Client: What chemical problem does a binder face on this target, a DUF4242 domain-containing protein from Cyanophyceae?

Consultant: The site mixes strands, whose backbones need hydrogen-bond partners, with aromatic, aliphatic and charged side chains. A binder has to cover nonpolar surface while compensating polar groups for the water they lose. The structures and binding effects here are all model predictions, with no measurement behind them.

Client: The target sequence is: MRKLPCFEVRNARWQYSLLSVDRDRMICTFEAPDAESVRQAYRQANADFGKKIWTAGVIDSENISPLGNEAILQVFEATYPNGFTDADWNEILMCEREGAIELVGSYISLDKTRVLCELKASDAAAIREVYSKAGIKCDRVWSAEVLQP

The 75-residue starting minibinder is: MKKLKPKVIVEYKLYPGKLEDKVLYLVMFKPKNKDYPSSMIVFRAKDEEEVEEPVEEFKKEYPDVKVVVVPIVSR

Here is the predicted structure of the unmutated complex.
């Protein structure tokens, strides 16, 4: 008989996870109908390990390479209080072309105020430097180990 | 922005190292097959030793299960 509580995230299909190399944060990405269904699974299990759970759209999926077999990715997080626009996206794409970085995932919150990008680059400092020169203000950039099925 | 494909993102705050009163979550990833999607199974445990038997049980059914130990603050 199992002594430990456990749960499976219902109505959600795990896609991959990004575990920071300094192990202070992790992001899990699911295909699911909405954030509330995932939130309810955590609540029913009395598990307080989701700090934030939100529904995201995928930005420009046709122009972004799918996640390959990378062991490490860089994660960029940004907040756009007035809403993320096509012009903001074009600035990020210009940085990709000019800065030797490659976008492999881009997500936006439904209210368009939060953006999360996943990138191939030499390290997180390189990304911060490229975006700083372009005037793109970020919340944080961090390196992550990729966990895939 | 041309298309939006809904995904759900879960962000975790982690606590490096071992602390006596922390809740350790062992995350196991059941492998995908062509008939059903991959699943994430989470155990609530104080250390890795508490999940050794459940992990062995799952490996008997799912030999390719991946196991990741994630020390998470449960507060």
């Amino acid at each position: 008989m199992r002594k430990l509580p456990c749960f499976e995230v219902r109505n959600a299909r795990w896609q991959y996870s990004l575990l920071s190399v300094d192990r202070d944060r992790m992001i899990c990405t699911f295909e699911a109908p909405d954030a509330e269904s995932v939130r309810q699974a955590y609540r029913q299990a009395n598990a307080d390990f989701g700090k934030k759970i939100w529904t995201a759209g995928v930005i420009d999926s046709e122009n972004i390479s799918p996640l390959g077999n990378e062991a490490i990715l860089q994660v960029f997080e940004a907040t756009y209080p007035n809403g993320f626009t096509d012009a903001d996206w074009n600035e990020i794409l210009m940085c990709e072309r000019e800065g030797a970085i490659e976008l492999v995932g881009s997500y936006i919150s439904l209210d368009k105020t939060r953006v999360l990008c996943e990138l191939k680059a030499s390290d997180a400092a390189a990304i911060r430097e490229v975006y700083s020169k372009a005037g793109i203000k970020c919340d944080r950039v961090w390196s992550a180990e990729v966990l895939q099925p | 922005m041309k298309k939006l494909k809904p995904k759900v993102i879960v962000e975790y705050k982690l606590y490096p190292g071992k602390l006596e009163d922390k809740v350790l979550y062992l995350v196991m990833f059941k492998p995908k097959n062509k008939d059903y999607p991959s699943s994430m199974i989470v155990f609530r445990a104080k250390d890795e030793e508490e999940v050794e038997e459940p992990v062995e049980e799952f490996k008997k059914e799912y030999p390719d299960v991946k196991v990741v130990v994630v020390p998470i603050v449960s507060r």

Each step is compared with the parent sequence, meaning the best design so far. What does K13Y do?

Consultant: It is predicted to be neutral. On the binder's first strand, Lys13 only grazes target Asp24. Tyrosine lies against target Arg25 and Lys52 and hydrogen-bonds to Arg140, but these additions bring no clear gain, so lysine stays.

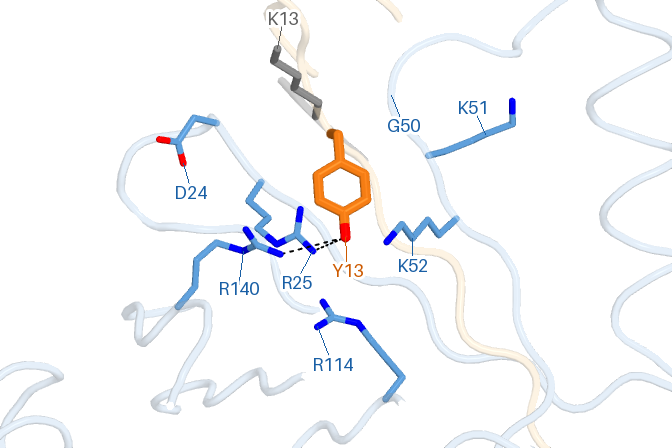
K13Y near target Arg25, Lys52 and Arg140, with the old side chain gray, the new one orange and target residues blue. Here and below, any dashes link polar atoms that lie close in one sampled model; the text counts only contacts that most of the models share.

Client: What about K2H with E11W?

Consultant: The pair is expected to reduce affinity and is dropped. Binder loop position 2 has no stable contact either way. First-strand Glu11 hydrogen-bonds to target Trp54 and forms a salt bridge with Arg114. Tryptophan trades these for contacts with target Ile27 and Glu77, and the binder shifts. Its bulk may be responsible, though neither substitution is isolated.

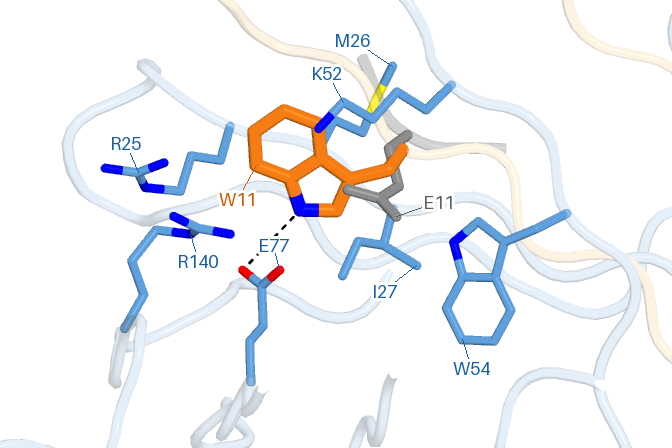
E11W beside target Ile27, Lys52, Trp54 and Glu77.

Client: And E11Q?

Consultant: This is computed to be neutral, so binder Glu11 remains. Glutamine keeps the hydrogen bond to target Trp54 and loses the Arg114 salt bridge, but replaces a like-charge approach to target Glu77 with a hydrogen bond. The two changes plausibly cancel.

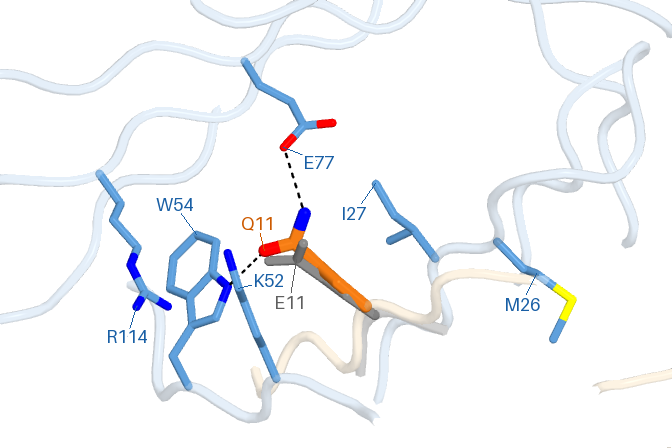
E11Q among target Trp54, Glu77 and Arg114.

Client: How does R75H fare?

Consultant: Predicted affinity is essentially unchanged. The binder's terminal Arg75 only brushes target Asp48, and histidine finds no lasting partner, so little seems to be at stake. The parent sequence stands.

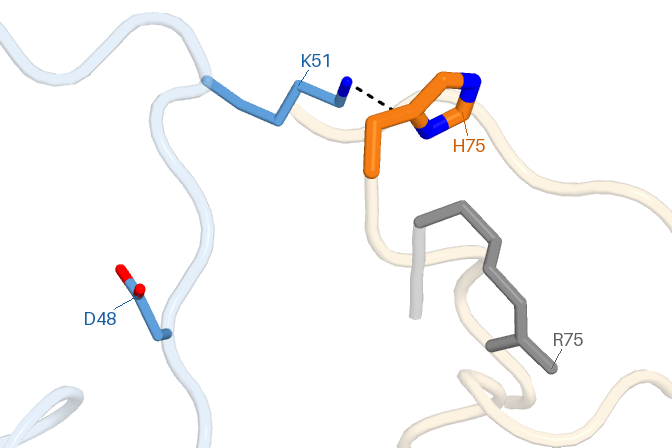
R75H with target Asp48 and Lys51.

Client: What happens with F29I and V42I together?

Consultant: They are predicted to be neutral and are not kept. On the binder's second strand, Ile29 preserves phenylalanine's contact with target Trp14 and adds Leu147. On the third, Ile42 reaches target Tyr42 and Ala47 but loses valine's backbone hydrogen bond to Phe7. Nonpolar contact is rearranged without evident benefit.

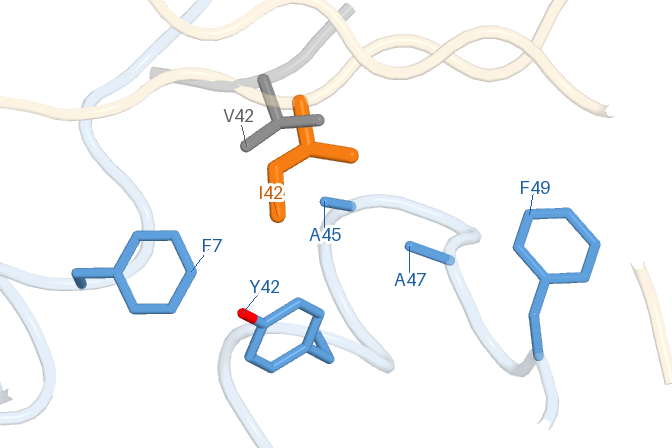
V42I near target Phe7, Tyr42 and Ala47.

Client: What does the charge reversal K3E do?

Consultant: It is expected to leave affinity about the same. Binder Lys3, in the opening loop, scarcely reaches target Val58, and glutamate makes no persistent contact. Either charge probably remains in water, and lysine is retained.

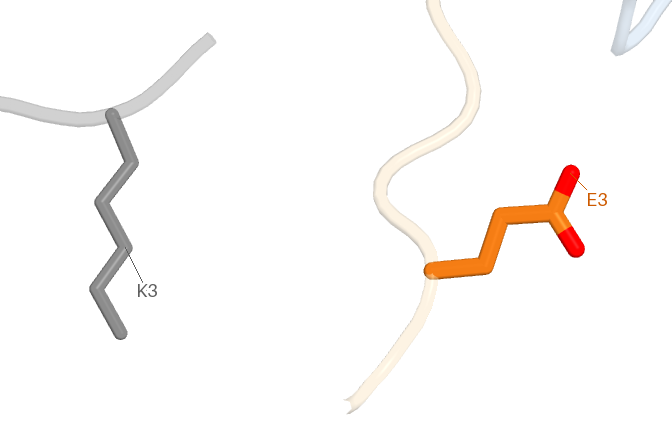
K3E, with the old binder laid onto the new pose and no target residue near enough to draw.

Client: And V70K?

Consultant: It is predicted to be strongly beneficial and enters the parent sequence. Val70, on the binder's fourth strand, rests against target Met26. Lysine instead forms a salt bridge with target Glu145, despite the positive Arg23 nearby. The binder also repositions, its Ser38 gaining a backbone hydrogen bond to target Trp14 and its Ile9 meeting target Leu116. The gain may therefore reflect both the charge pair and the new seating.

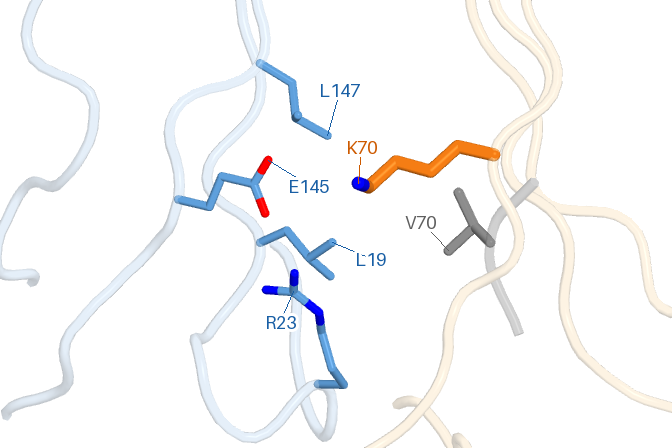
V70K near target Leu19, Arg23 and Glu145, with the old binder laid onto the new pose.

Client: With that lysine in place, what does F58Y do?

Consultant: The computed effect is neutral. Both rings touch target Leu4 from the binder's helix, and the added hydroxyl finds no hydrogen-bond partner on the target. Phenylalanine stays.

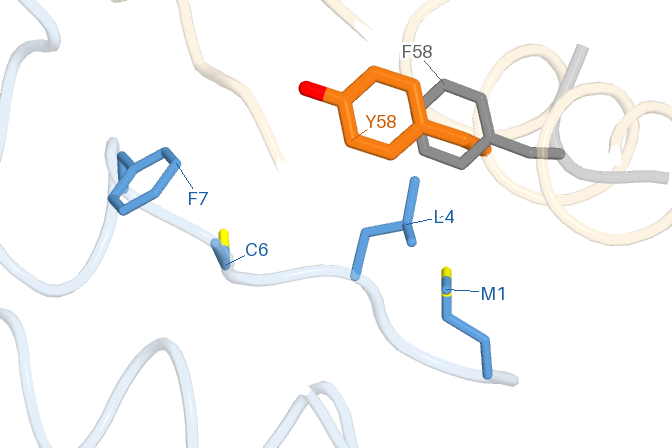
F58Y beside target Met1, Leu4 and Phe7.

Client: How about K7L?

Consultant: It is predicted to be neutral and is not adopted. Leucine gives up this first-strand lysine's salt bridge with target Glu31, yet lies against Glu31, Ile64 and Tyr107 and keeps the backbone bond to target Ala56. The salt bridge appears replaceable, perhaps because nonpolar contact compensates.

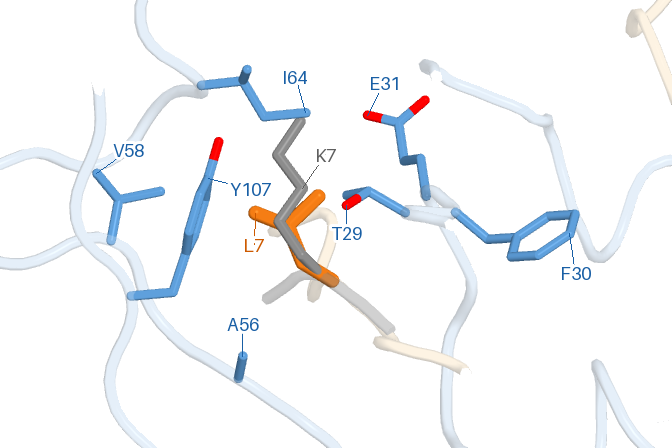
K7L among target Glu31, Ala56, Ile64 and Tyr107.

Client: What is the effect of Y12Q?

Consultant: It is computed to be unfavorable. Binder Tyr12, also on the first strand, contacts target Met26, Cys28 and Lys51 and hydrogen-bonds to Tyr42. Glutamine preserves the backbone pairing but loses target Cys28 and Tyr42. A flexible amide probably fills this partly nonpolar space less well than a ring, and tyrosine is kept.

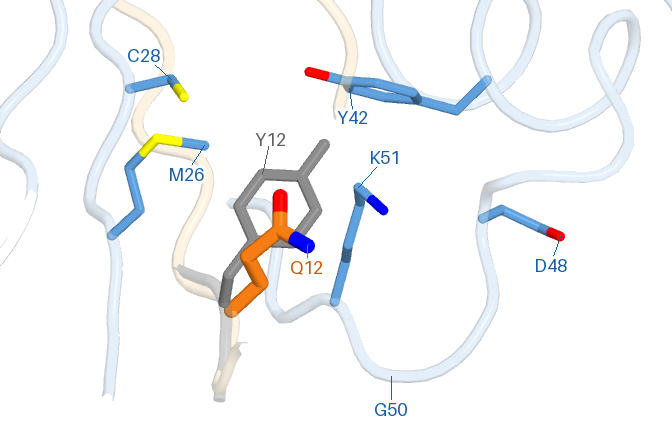
Y12Q near target Met26, Cys28 and Tyr42.

Client: And I9Y?

Consultant: That substitution is expected to reduce affinity. First-strand Ile9 sits against target Thr29, Trp54, Tyr107 and Leu116. Tyrosine keeps these and adds target Ile27 and Ala56, so its contacts alone do not explain the result. A large ring with a polar tip may fit awkwardly here. Isoleucine remains.

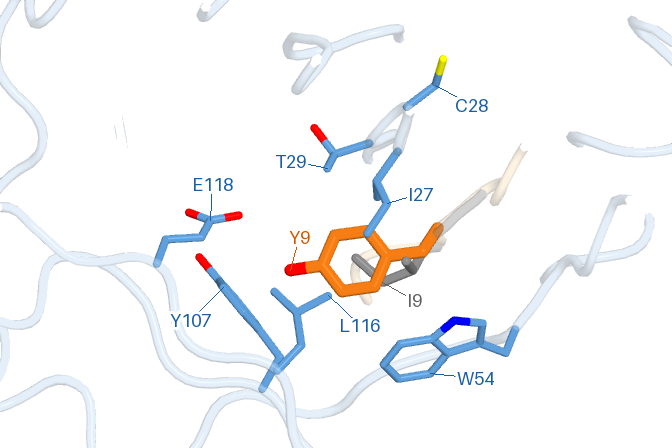
I9Y among target Thr29, Trp54, Tyr107 and Leu116.

Client: What about I9W combined with L14E?

Consultant: This step is predicted to be strongly deleterious and is discarded. Binder Trp9 exchanges target Thr29 for Ile27. In the loop after the strand, binder Leu14 lies along target Arg23, Asp24 and Arg25, with a backbone bond to Asp24, and glutamate loses nearly all of this. Nearby arginines do not guarantee an acid a salt bridge. Crowding and the loosened loop could both contribute, but their shares cannot be separated.

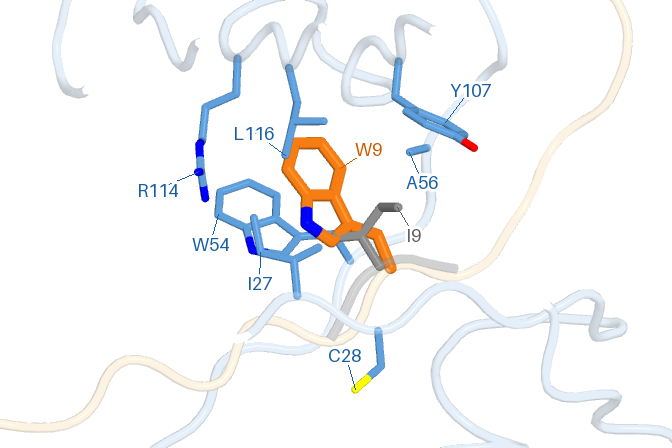
I9W beside target Ile27, Trp54, Tyr107 and Leu116.

Client: How do V8F and Y62E fare together?

Consultant: They are computed to be unfavorable, and neither is carried forward. First-strand Phe8 keeps valine's neighbors, including target Ala35 and Val38, and adds Ile53 and Thr55. Binder loop residue Tyr62 has no stable partner, whereas glutamate touches target Phe7. An oversized ring or a charge against nonpolar surface might be the cost, but the contacts do not settle it.

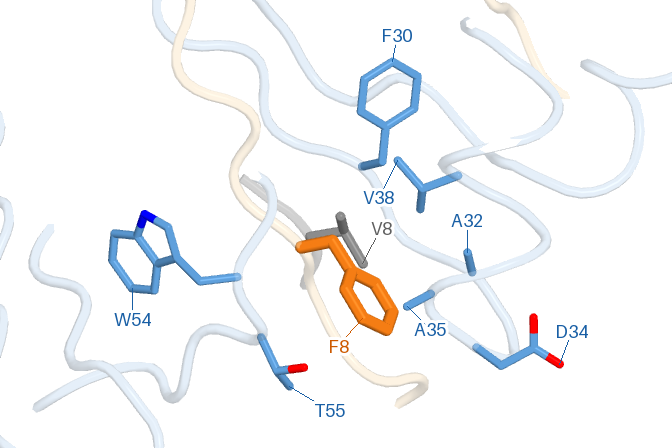
V8F near target Ala32, Ala35, Val38 and Thr55.

Client: And P6V with M40L?

Consultant: The pair is expected to enhance affinity, and both join the parent sequence. Binder Pro6 hardly engages the target, while valine forms a backbone hydrogen bond with target Ala32 and touches Thr55. Unlike proline, valine has a backbone NH, which may help extend the strand pairing. On the third strand, Leu40 retains methionine's contacts with target Trp14 and Cys28 and adds Met26 and Phe30. Either substitution, or both, could supply the gain.

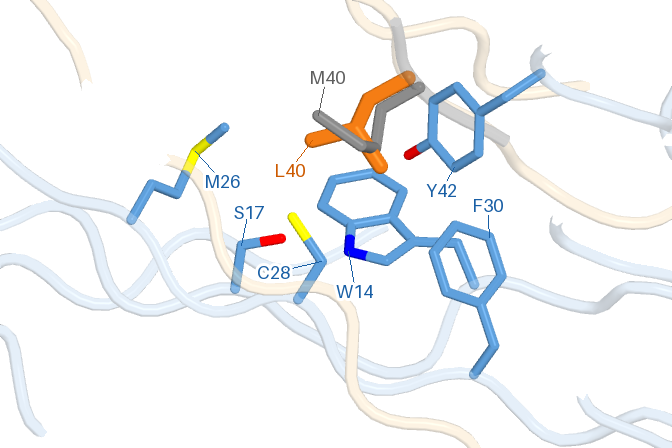
M40L among target Trp14, Met26, Cys28 and Phe30.

Client: What does V10M do on that background?

Consultant: It is predicted to be beneficial and is carried forward. Like valine, this first-strand methionine pairs with the backbone of target Cys28 and touches Phe30, Tyr42 and Ile53. It leaves target Lys51 but also settles against Cys28, Phe49 and Gly50, suggesting that a longer, flexible chain fills the hydrophobic space better. Binder Tyr12 meanwhile loses its hydrogen bond to target Tyr42, so that bond seems dispensable here.

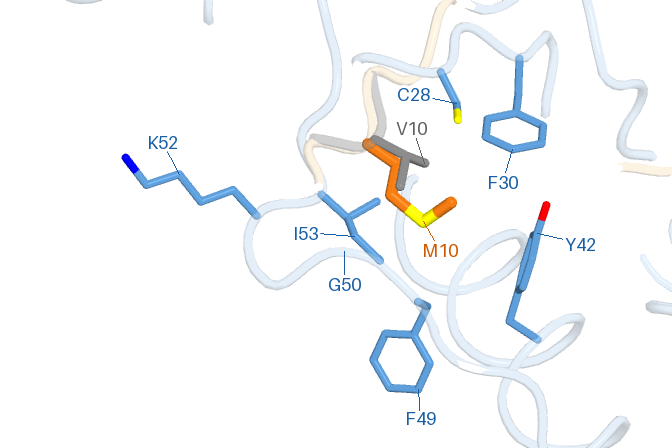
V10M among target Cys28, Phe30, Tyr42, Phe49 and Ile53.

Client: How about L40R?

Consultant: It is computed to be highly unfavorable, so leucine stays. In the parent sequence, binder Leu40 touches target Trp14 and Met26. Arginine keeps Trp14 and swaps Met26 for Cys28, with no salt bridge. Since methionine and leucine are both accommodated, the likely penalty is an unpaired charge in nonpolar surroundings.

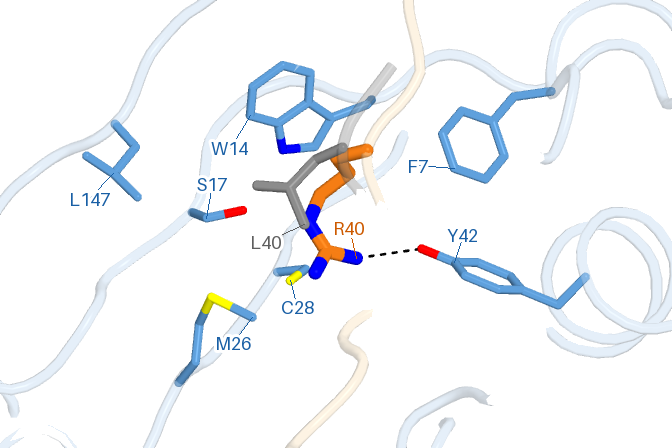
L40R beside target Trp14, Met26 and Cys28.

Client: And V8I with V68R?

Consultant: Together they are predicted to be neutral, leaving the parent sequence unchanged. Binder Ile8 adds target Ala32 and Thr55 to valine's contacts. Fourth-strand Val68 has no regular partner, while arginine hydrogen-bonds to the backbone of target Gln148. Binder Leu26 and Met28 lose touch with target Leu147, which may offset those additions.

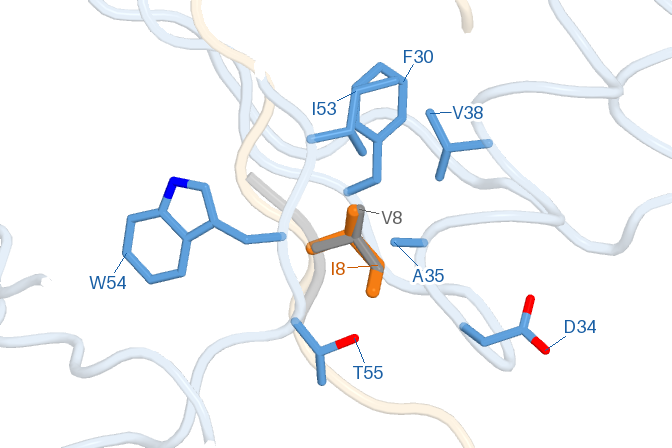
V8I near target Asp34, Ala35, Val38 and Thr55.

Client: Which design is best overall?

Consultant: The one carrying P6V, V10M, M40L and V70K. It is computed to be far more favorable than the start, and its interface is modelled with confidence.

Its sequence is: MKKLKVKVIMEYKLYPGKLEDKVLYLVMFKPKNKDYPSSLIVFRAKDEEEVEEPVEEFKKEYPDVKVVVKPIVSR

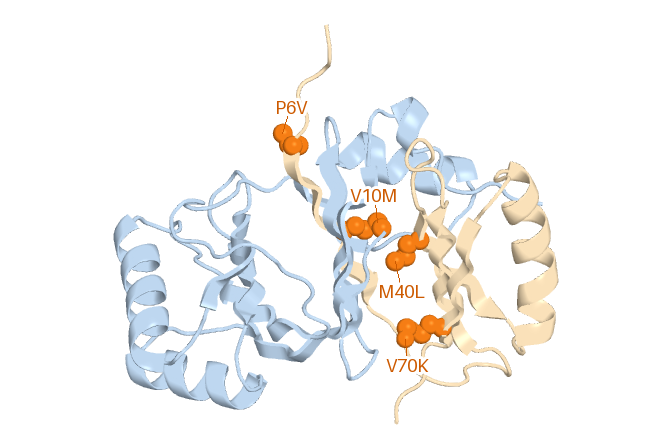
The final complex, with the target pale blue, the binder pale orange and side chains that differ from the start as orange spheres.

Client: What does this target want from a binder?

Consultant: The predictions favor a first strand that pairs with target backbone on both sides, from binder position 6 through 12, with Leu14 continuing the contact. Along it, they favor valine at 6, seen only together with Leu40, modest branched side chains at 8 and 9, a longer flexible hydrophobe at 10 and an aromatic ring at 12. Position 11 accepts glutamate or glutamine, each bonding to target Trp54, and position 7 accepts lysine or leucine.

Beyond that strand, they favor a nonpolar residue at binder position 40, against target Trp14 and Met26, and lysine at 70, opposite target Glu145. They argue against arginine at 40, glutamine at 12 and tyrosine at 9. Large rings at 8 or 11, tryptophan at 9 and an acid at 14 are also suspect, although that evidence comes from paired substitutions. Changes at the binder's loosely engaged ends are expected to matter little.